User: The target is Mini-ribonuclease 3 from Cyanophyceae: MPLEGLLCPTQGLAQYSEQQLRSLSPLALAYIGDAVFELFVRSRLLWPPQQVRTFHRQVVSHVRAEQQAQYLECLQPYLSAAEKDILRRARNAASGRKVRASLRDYRQATALEALLGYLYLTDAQRLIEILSYLPITPEVIPAEATQP

The starting design is a 76-residue minibinder: MSLREQAEEAARRGDLARFREVARAIGREMKRRGLTGDEAIDEAMRFLKHLYRPYFIYQGDEREFVEILEEFLAEL

This is the structural model for those sequences.
């Protein structure tokens, strides 16, 4: 799996204690998860070859906050209670005064990023599994594509 | 110096108060130019996020970044 080649320096499961993980801010987790998700999307869309402008535009359409909020909604049925708790903590850390529509998508996107960052640090196999549920173009396809 | 360059410099210097002022100024300029569609707003928010996180992440306040975004949006 391409994501396995991206393994963080903390290789293996449970590199951090529960106490260490709880001390990481949701923003720090989201910072990691932003990179993880972007790399996944770029890798998923790299084939077939396209003009760089077109490729970039497709990647942006998947990583923008509105789309990430929709992806988080797609994931809800697959998430464990512990994973949902991570989402809740990330959204609570981003709680502000009044909720605006554009900030709602940002908070949801940040929660997704925090979850992905958490899984990147703790459970690479689960990370890969979670990402596999997202409706992003399947891996490089010399002969076939996902059905319309 | 463009507003984009001013935000980059504030972030590089770790000057959170200045970064916050520039974010509001970006919102005012976008309003003045009619750049108020969802795609333009999302692009600006991503720009601010990608500056804030690497330079201010260990100052440690996600709520402060949300407040900065609220202030930016309030100018639109």
């Amino acid at each position: 799996m391409p994501l396995e080649g991206l393994l963080c320096p903390t290789q293996g499961l449970a590199q951090y204690s529960e106490q260490q993980l709880r001390s990481l801010s949701p923003l720090a987790l989201a910072y990691i998860g932003d990179a993880v998700f972007e790399l996944f999307v770029r890798s998923r869309l790299l084939w077939p070859p396209q003009q760089v402008r077109t490729f970039h535009r497709q990647v942006v359409s998947h990583v923008r906050a509105e789309q990430q909020a929709q992806y988080l909604e797609c994931l809800q049925p697959y998430l464990s209670a512990a994973e949902k708790d991570i989402l809740r903590r990330a959204r609570n850390a981003a709680s502000g005064r009044k909720v605006r529509a554009s900030l709602r998508d940002y908070r949801q996107a940040t929660a997704l990023e925090a979850l992905l960052g958490y899984l990147y640090l703790t459970d690479a196999q689960r990370l890969i599994e979670i990402l596999s549920y997202l409706p992003i173009t399947p891996e490089v396809i010399p002969a076939e594509a996902t059905q319309p | 110096m463009s507003l984009r360059e001013q935000a980059e410099e504030a972030a590089r210097r770790g000057d959170l108060a200045r970064f916050r002022e520039v974010a509001r100024a970006i919102g005012r300029e976008m309003k003045r130019r009619g750049l108020t569609g969802d795609e333009a707003i999302d692009e600006a928010m991503r720009f601010l996020k990608h500056l804030y996180r690497p330079y201010f992440i260990y100052q440690g306040d996600e709520r402060e970044f949300v407040e900065i975004l609220e202030e930016f949006l309030a100018e639109l």

Where does it sit on the target?

Model: Every structure and binding verdict here comes from prediction, not measurement. Binder helix 3 lies across the target's L27, A28 and Y31 and reaches its acidic D34 and E113. Binder helix 4 covers the target's A93, A94, L103 and Y106. Each round applies one or more swaps to the incumbent, the best design so far.

User: Round 1 is D38I+K49Y. Binder D38 grazes target R64, while K49 forms salt bridges with target D34 and E113 and rests against Y106. Does this improve predicted binding?

Model: No, it is a large predicted regression, with no reliable placement on the target. Tyrosine cannot replace lysine's charge beside two acids, which is a likely cause, though D38I may contribute.

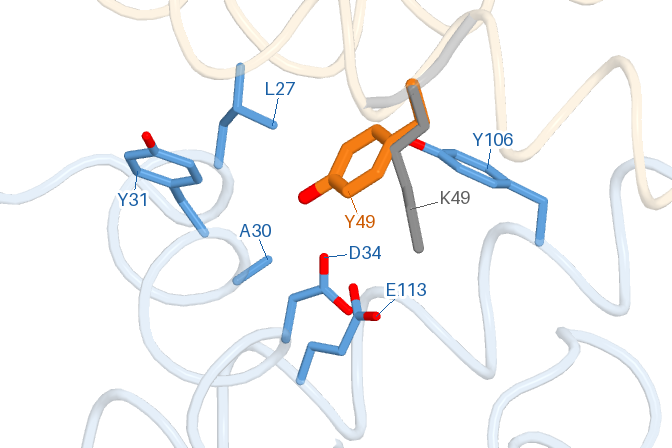
K49Y overlaid on the earlier pose near target D34, Y106 and E113, with the old side chain gray, the new one orange and target residues blue. The close-ups each come from a single predicted structure, whose polar contacts are dashed; the text follows the consensus of the predictions, so the two can differ.

User: Round 2 is D61S, at a binder loop residue with no lasting target contact. True or false: it would cost some binding.

Model: True, binding is predicted to drop, and the pose becomes uncertain. The contacts don't explain why.

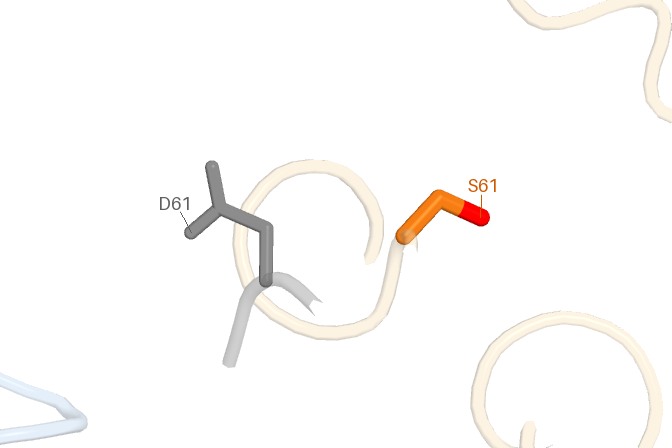
D61S overlaid on the earlier pose, with no target residue near enough to draw.

User: Round 3 is R63I. Binder R63 shares a backbone-to-backbone hydrogen bond with target A93. Would the swap compromise the binder's hold?

Model: Yes, the modelled hold weakens, and no clear pose emerges. Isoleucine has the same backbone groups, so the effect may be indirect: a branched, oily side chain may suit this spot less than a long, positive one.

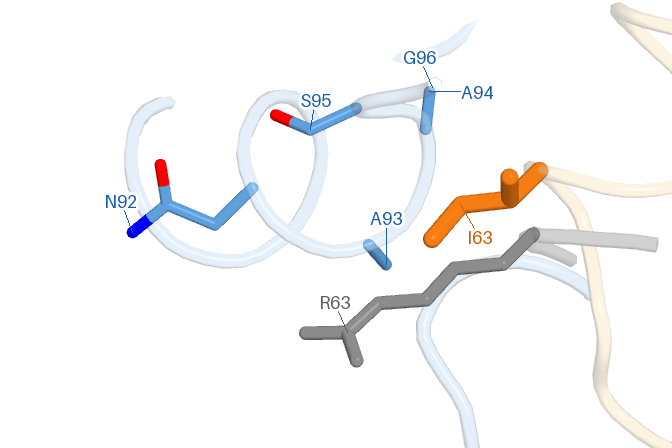
R63I beside target N92, A93, A94 and S95.

User: Round 4 is R63K+E67R, changing that same A93 partner and binder E67, which brushes target R97. Does it outperform the incumbent?

Model: Yes, it is predicted to bind better, and both swaps carry forward. K63 only skims target N92 and A93, and R67 has no regular partner. Elsewhere, binder D42 gains packing against target R64, and binder M45 against target S102. The binder may settle a little differently, but neither swap can be credited alone.

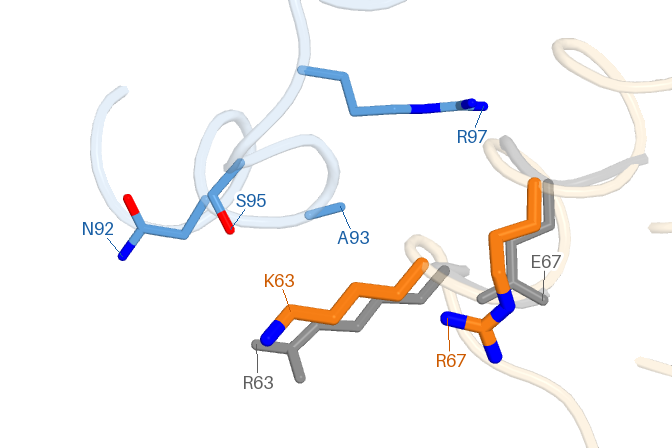
R63K+E67R with target N92, A93, S95 and R97.

User: Round 5 is D42S+H50Y+R53K+V66R. Binder D42 meets target R64 and A65, H50 hydrogen-bonds to target D34, and V66 rests on target A94 and L103. Binder R53 lies along target L27, A30 and Y31, bonding to T110 and E113. If built, would this beat the incumbent?

Model: Probably not; it is predicted to fall far short, without a dependable pose. Lysine lacks arginine's broad hydrogen-bonding tip, and V66R puts a charge on a nonpolar patch. Either could hurt, as could the other swaps.

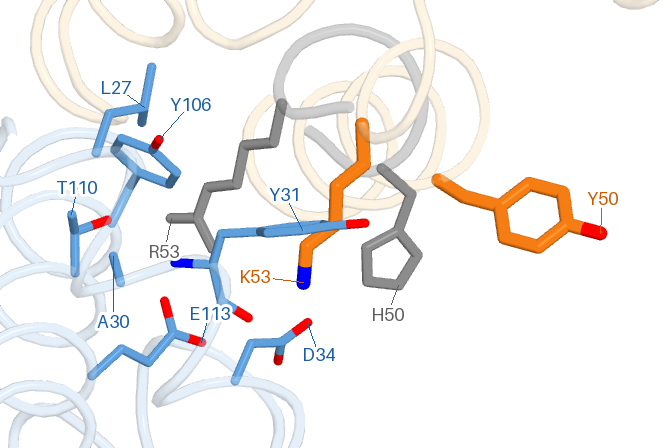
R53K and H50Y overlaid on the earlier pose near target Y31, D34, T110 and E113.

User: Round 6 is K49W+P54D+I57V+E62Y. Binder K49 pairs with target D34 and E113, P54 touches target Y31, I57 covers target L27, A28 and Y31, and E62 meets target L27 and A93. Is this an improvement?

Model: No, computed binding regresses sharply, and the new contacts can't be trusted. Losing the lysine's salt bridges and placing an acid against an aromatic ring are plausible causes, though the four effects can't be separated.

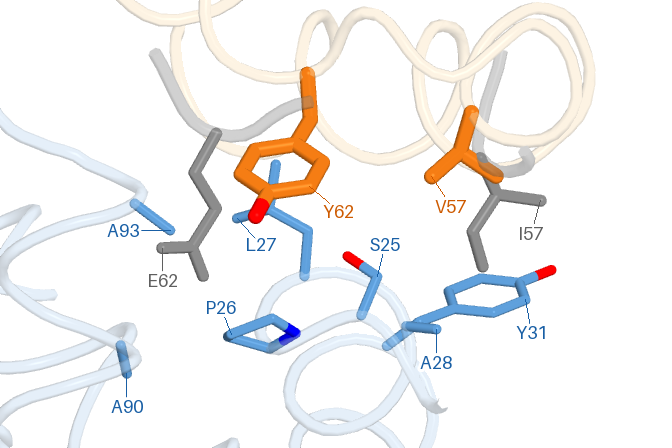
E62Y and I57V near target L27, A28, Y31 and A93.

User: Round 7 is A74D. Binder A74, in helix 4, has no consistent target contact. True or false: the swap would cost binding.

Model: False; predicted binding rises greatly, making this the incumbent. D74 forms salt bridges with target K98 and R100, and binder K63 gains hydrogen bonds to target N92, A93 and S95. The acid probably anchors helix 4 to a basic loop that alanine cannot engage.

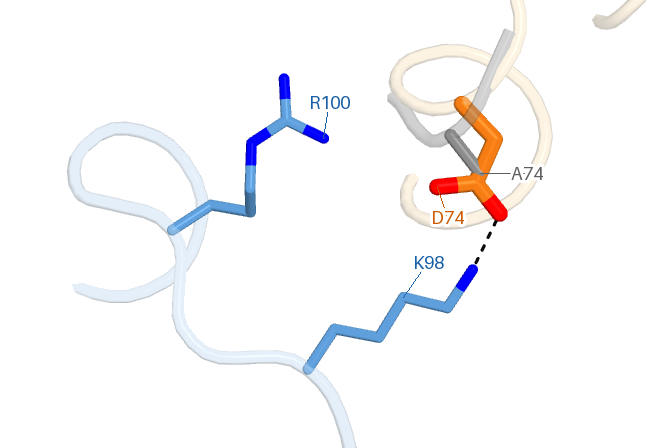
A74D with target K98 and R100.

User: Round 8 is R53I. Binder R53 lies against target L27, A30 and Y31, hydrogen-bonds to A30 and T110, and pairs with E113. Would the hold suffer?

Model: Yes, it is expected to loosen. I53 touches only target Y31. Binder I57 and Y58 pick up target S25, but other contacts go, including binder K49's salt bridge to target D34. Arginine apparently supplies both a stem for packing and a charged tip, and isoleucine replaces only part of the packing.

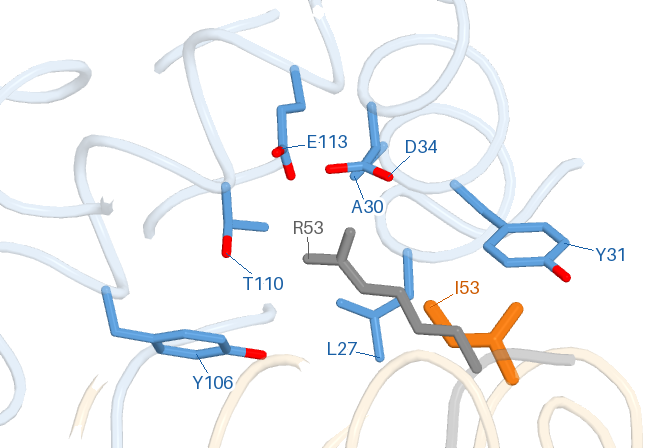
R53I among target L27, Y31, T110 and E113.

User: Round 9 is F47Y+P54F. Binder F47 has no stable target contact, and P54 sits against target Y31. Does this outperform the incumbent?

Model: No, it underperforms badly in the prediction and finds no settled position. Phenylalanine may be too bulky for proline's place, although F47Y could also disturb the binder's own packing.

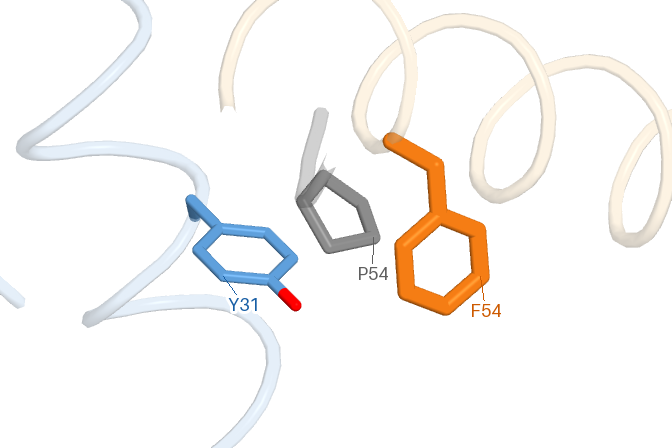
P54F beside target Y31.

User: Round 10 is Q59E, at a helix 3 residue with no persistent target contact. Assuming it were built, would it beat the incumbent?

Model: Probably not; modelled binding is far weaker and the placement unreliable. The swap adds a negative charge, but no contact accounts for the loss.

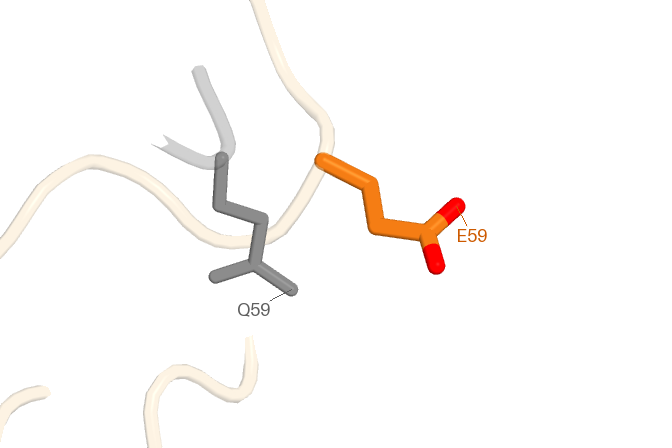
Q59E overlaid on the earlier pose, with no target residue within drawing range.

User: Round 11 is I41E+K49H+G60L+K63V. Binder I41 and G60 lightly touch target S102 and L27, respectively. K49 bridges target D34 and E113, and K63 hydrogen-bonds to target N92, A93 and S95. Does predicted binding improve?

Model: No, the prediction is a steep regression with no clear pose. Histidine is shorter than lysine and mostly uncharged, so it probably serves the two acids poorly. That fits the other K49 variants, though each includes additional swaps.

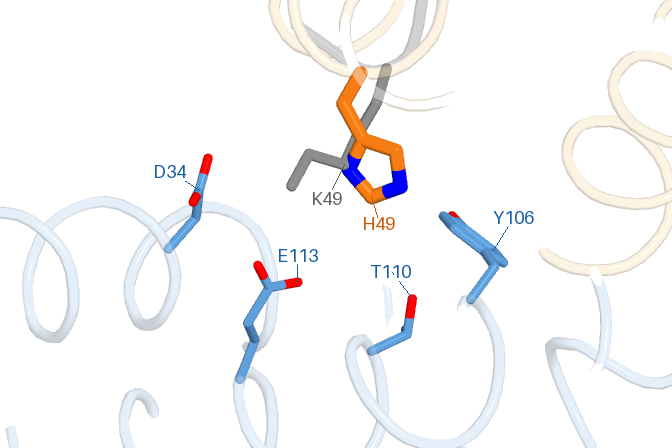
K49H overlaid on the earlier pose near target D34, Y106, T110 and E113.

User: Round 12 is E62F+K63F. Binder E62 touches target L27 and A93 and hydrogen-bonds to Y106, while K63 bonds to target N92, A93 and S95. True or false: this would cost binding.

Model: True, the predicted loss is large, and the pose is unresolved. Two bulky rings without hydrogen-bonding groups probably fit poorly where polar side chains meet the target.

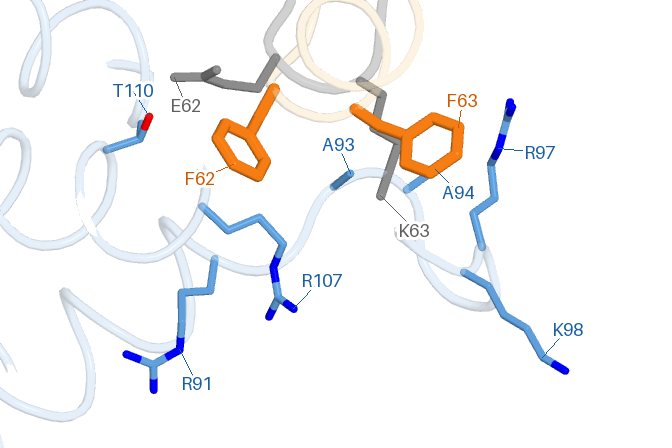
E62F+K63F with target residues including A93, A94 and T110.

User: Round 13 is D42W. Binder D42 leans on target R64 and hydrogen-bonds to the backbone of A65. Is the swap likely to compromise the hold?

Model: Yes, severely, according to the prediction, which offers no trustworthy pose. A small acid suits a backbone contact beside an arginine, whereas tryptophan probably loses that bond and crowds the site.

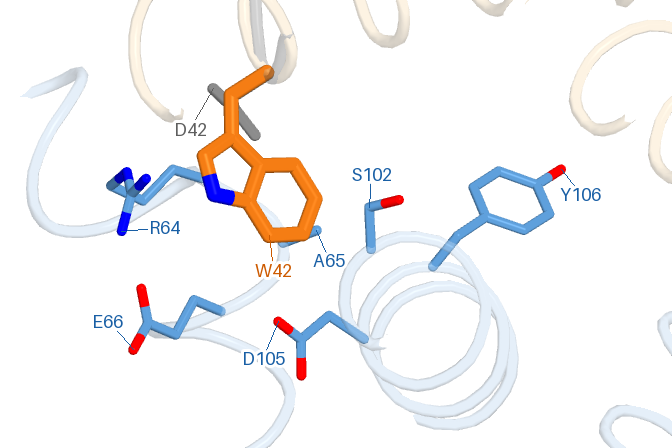
D42W overlaid on the earlier pose near target R64, A65 and S102.

User: Round 14 is E70R. Binder E70 hydrogen-bonds to the backbone of target R97 and K98 and lies against K98 and L103. Does this outperform the incumbent?

Model: No, its computed binding is much poorer, with no firm placement. Reversing the charge likely removes an acceptor for the loop's backbone and brings repulsion from its basic side chains.

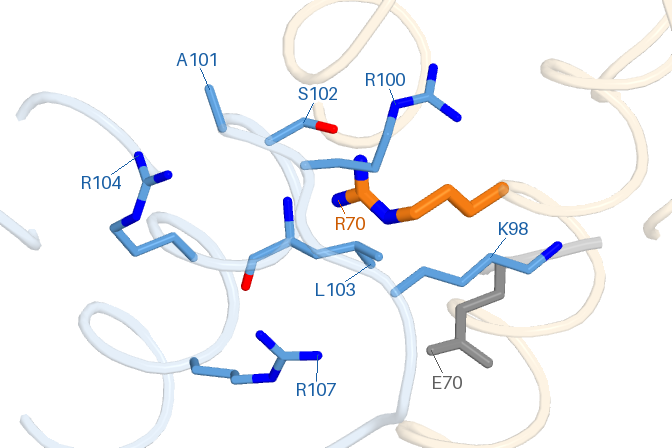
E70R overlaid on the earlier pose near target K98, R100 and L103.

User: Round 15 is R46M. Binder R46 only grazes target E38 and V63. If made, would this variant beat the incumbent?

Model: Probably not; it is predicted to trail far behind, with an uncertain pose. Such light contacts hardly explain that. R46 does pair with target E38 in the starting design, so its charge may matter.

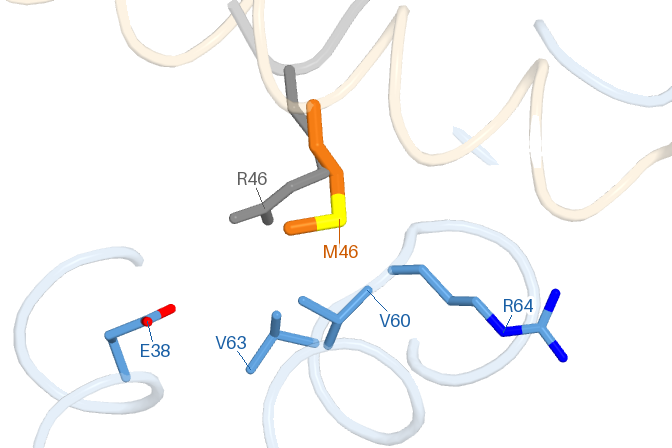
R46M near target E38, V60, V63 and R64.

User: Round 16 is G37S+E39A+I57L+D61S. Binder G37 and E39 have no regular target partners, I57 rests on target A28 and Y31, and D61 brushes target L27. Is this an improvement?

Model: Yes, predicted binding improves, and all four swaps enter the incumbent. Their own contacts are essentially unchanged. Binder Y52 gains target L27 and binder E70 gains target G96, while K63 loses its bonds to target N92 and S95. The cause is unclear, and no single swap earns the credit. D61S alone lowers predicted binding in round 2, so either its effect depends on context or the others outweigh it.

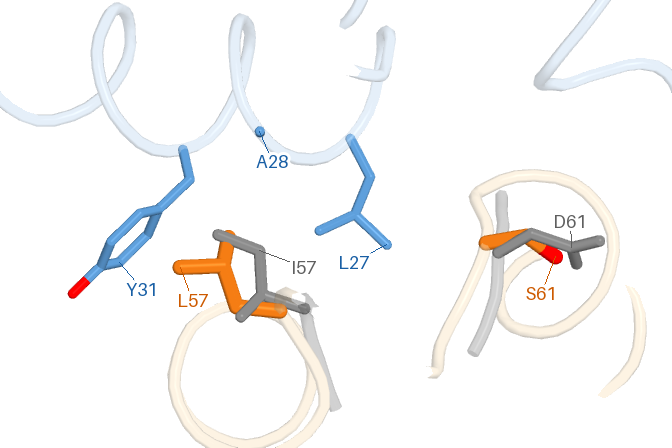
I57L and D61S with target L27, A28 and Y31.

User: Round 17 is R46Q+E62P+V66L+L73F. Binder R46 skims target V60, V63 and R64. E62 touches target L27, A93 and A94 and hydrogen-bonds to Y106 and T110. V66 meets target A94 and Y106, and L73 meets target R100 and L103. True or false: binding would suffer.

Model: True, modelled binding falls heavily, leaving no credible pose. Proline cannot make glutamate's side-chain bonds, the larger residues may crowd the interface, and position 46 again loses its charge. Any of these could contribute.

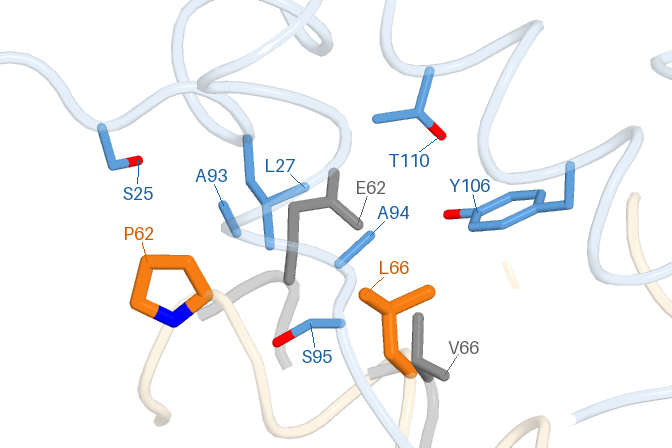
E62P and V66L near target L27, A94, Y106 and T110.

User: Round 18 is K63E+D74A. Binder K63 has a backbone bond with target A93, and D74 forms salt bridges with target K98 and R100. Would this compromise the hold?

Model: Yes, the predicted hold is weaker. E63 merely brushes target N92, and A74 has no lasting partner. Binder E62 loses its packing on target L27, A93 and A94, although other binder residues gain some on target L103 and Y106. The missing salt bridges likely matter, given round 7, but K63E may share the blame.

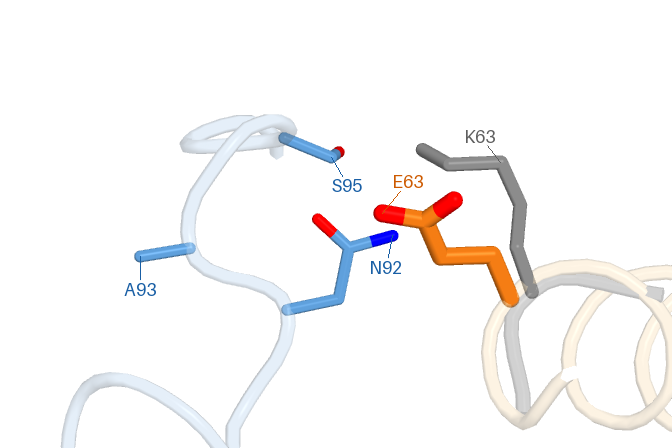
K63E beside target N92, A93 and S95.

User: Which design comes out best overall?

Model: The round 16 incumbent, which is predicted to bind far better than the start. It carries G37S+E39A+I57L+D61S+R63K+E67R+A74D.

Its sequence is: MSLREQAEEAARRGDLARFREVARAIGREMKRRGLTSDAAIDEAMRFLKHLYRPYFLYQGSEKEFVRILEEFLDEL

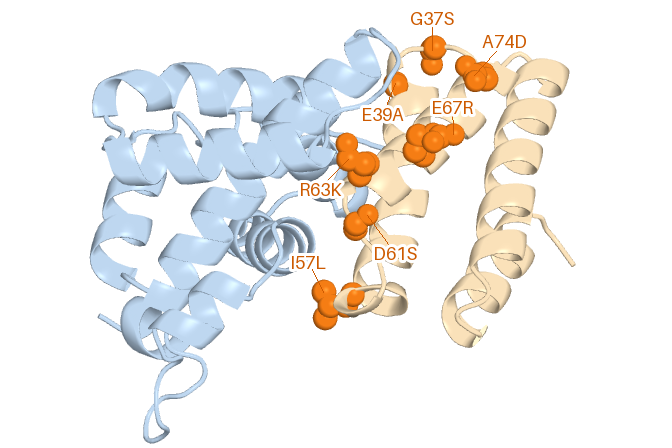
The final complex, with the target pale blue, the binder pale orange and side chains that differ from the start as orange spheres.

User: What does this target want from a binder?

Model: The predictions favor two helices with matched charges around a nonpolar middle. On helix 3, they favor positive K49 and R53 facing the target's acidic D34 and E113 patch, a small acid at 42 beside target R64, and arginine at 46. On helix 4, they favor acids at 70 and 74 against the target's basic loop from R97 to R100, with A74D the clearest single gain.

Between these, binder P54 and L57 cover target Y31, while V66, L69 and L73 cover target A94, L103 and Y106. Polar E62 and a long, positive residue at binder position 63 also appear preferred. Much of the evidence for these positions, and for K49, comes from modelled contacts or combined swaps.

The predictions argue against removing or reversing the matched charges, putting bulky aromatics in compact or polar positions, and assuming that a residue without target contacts, such as binder Q59, is free to change.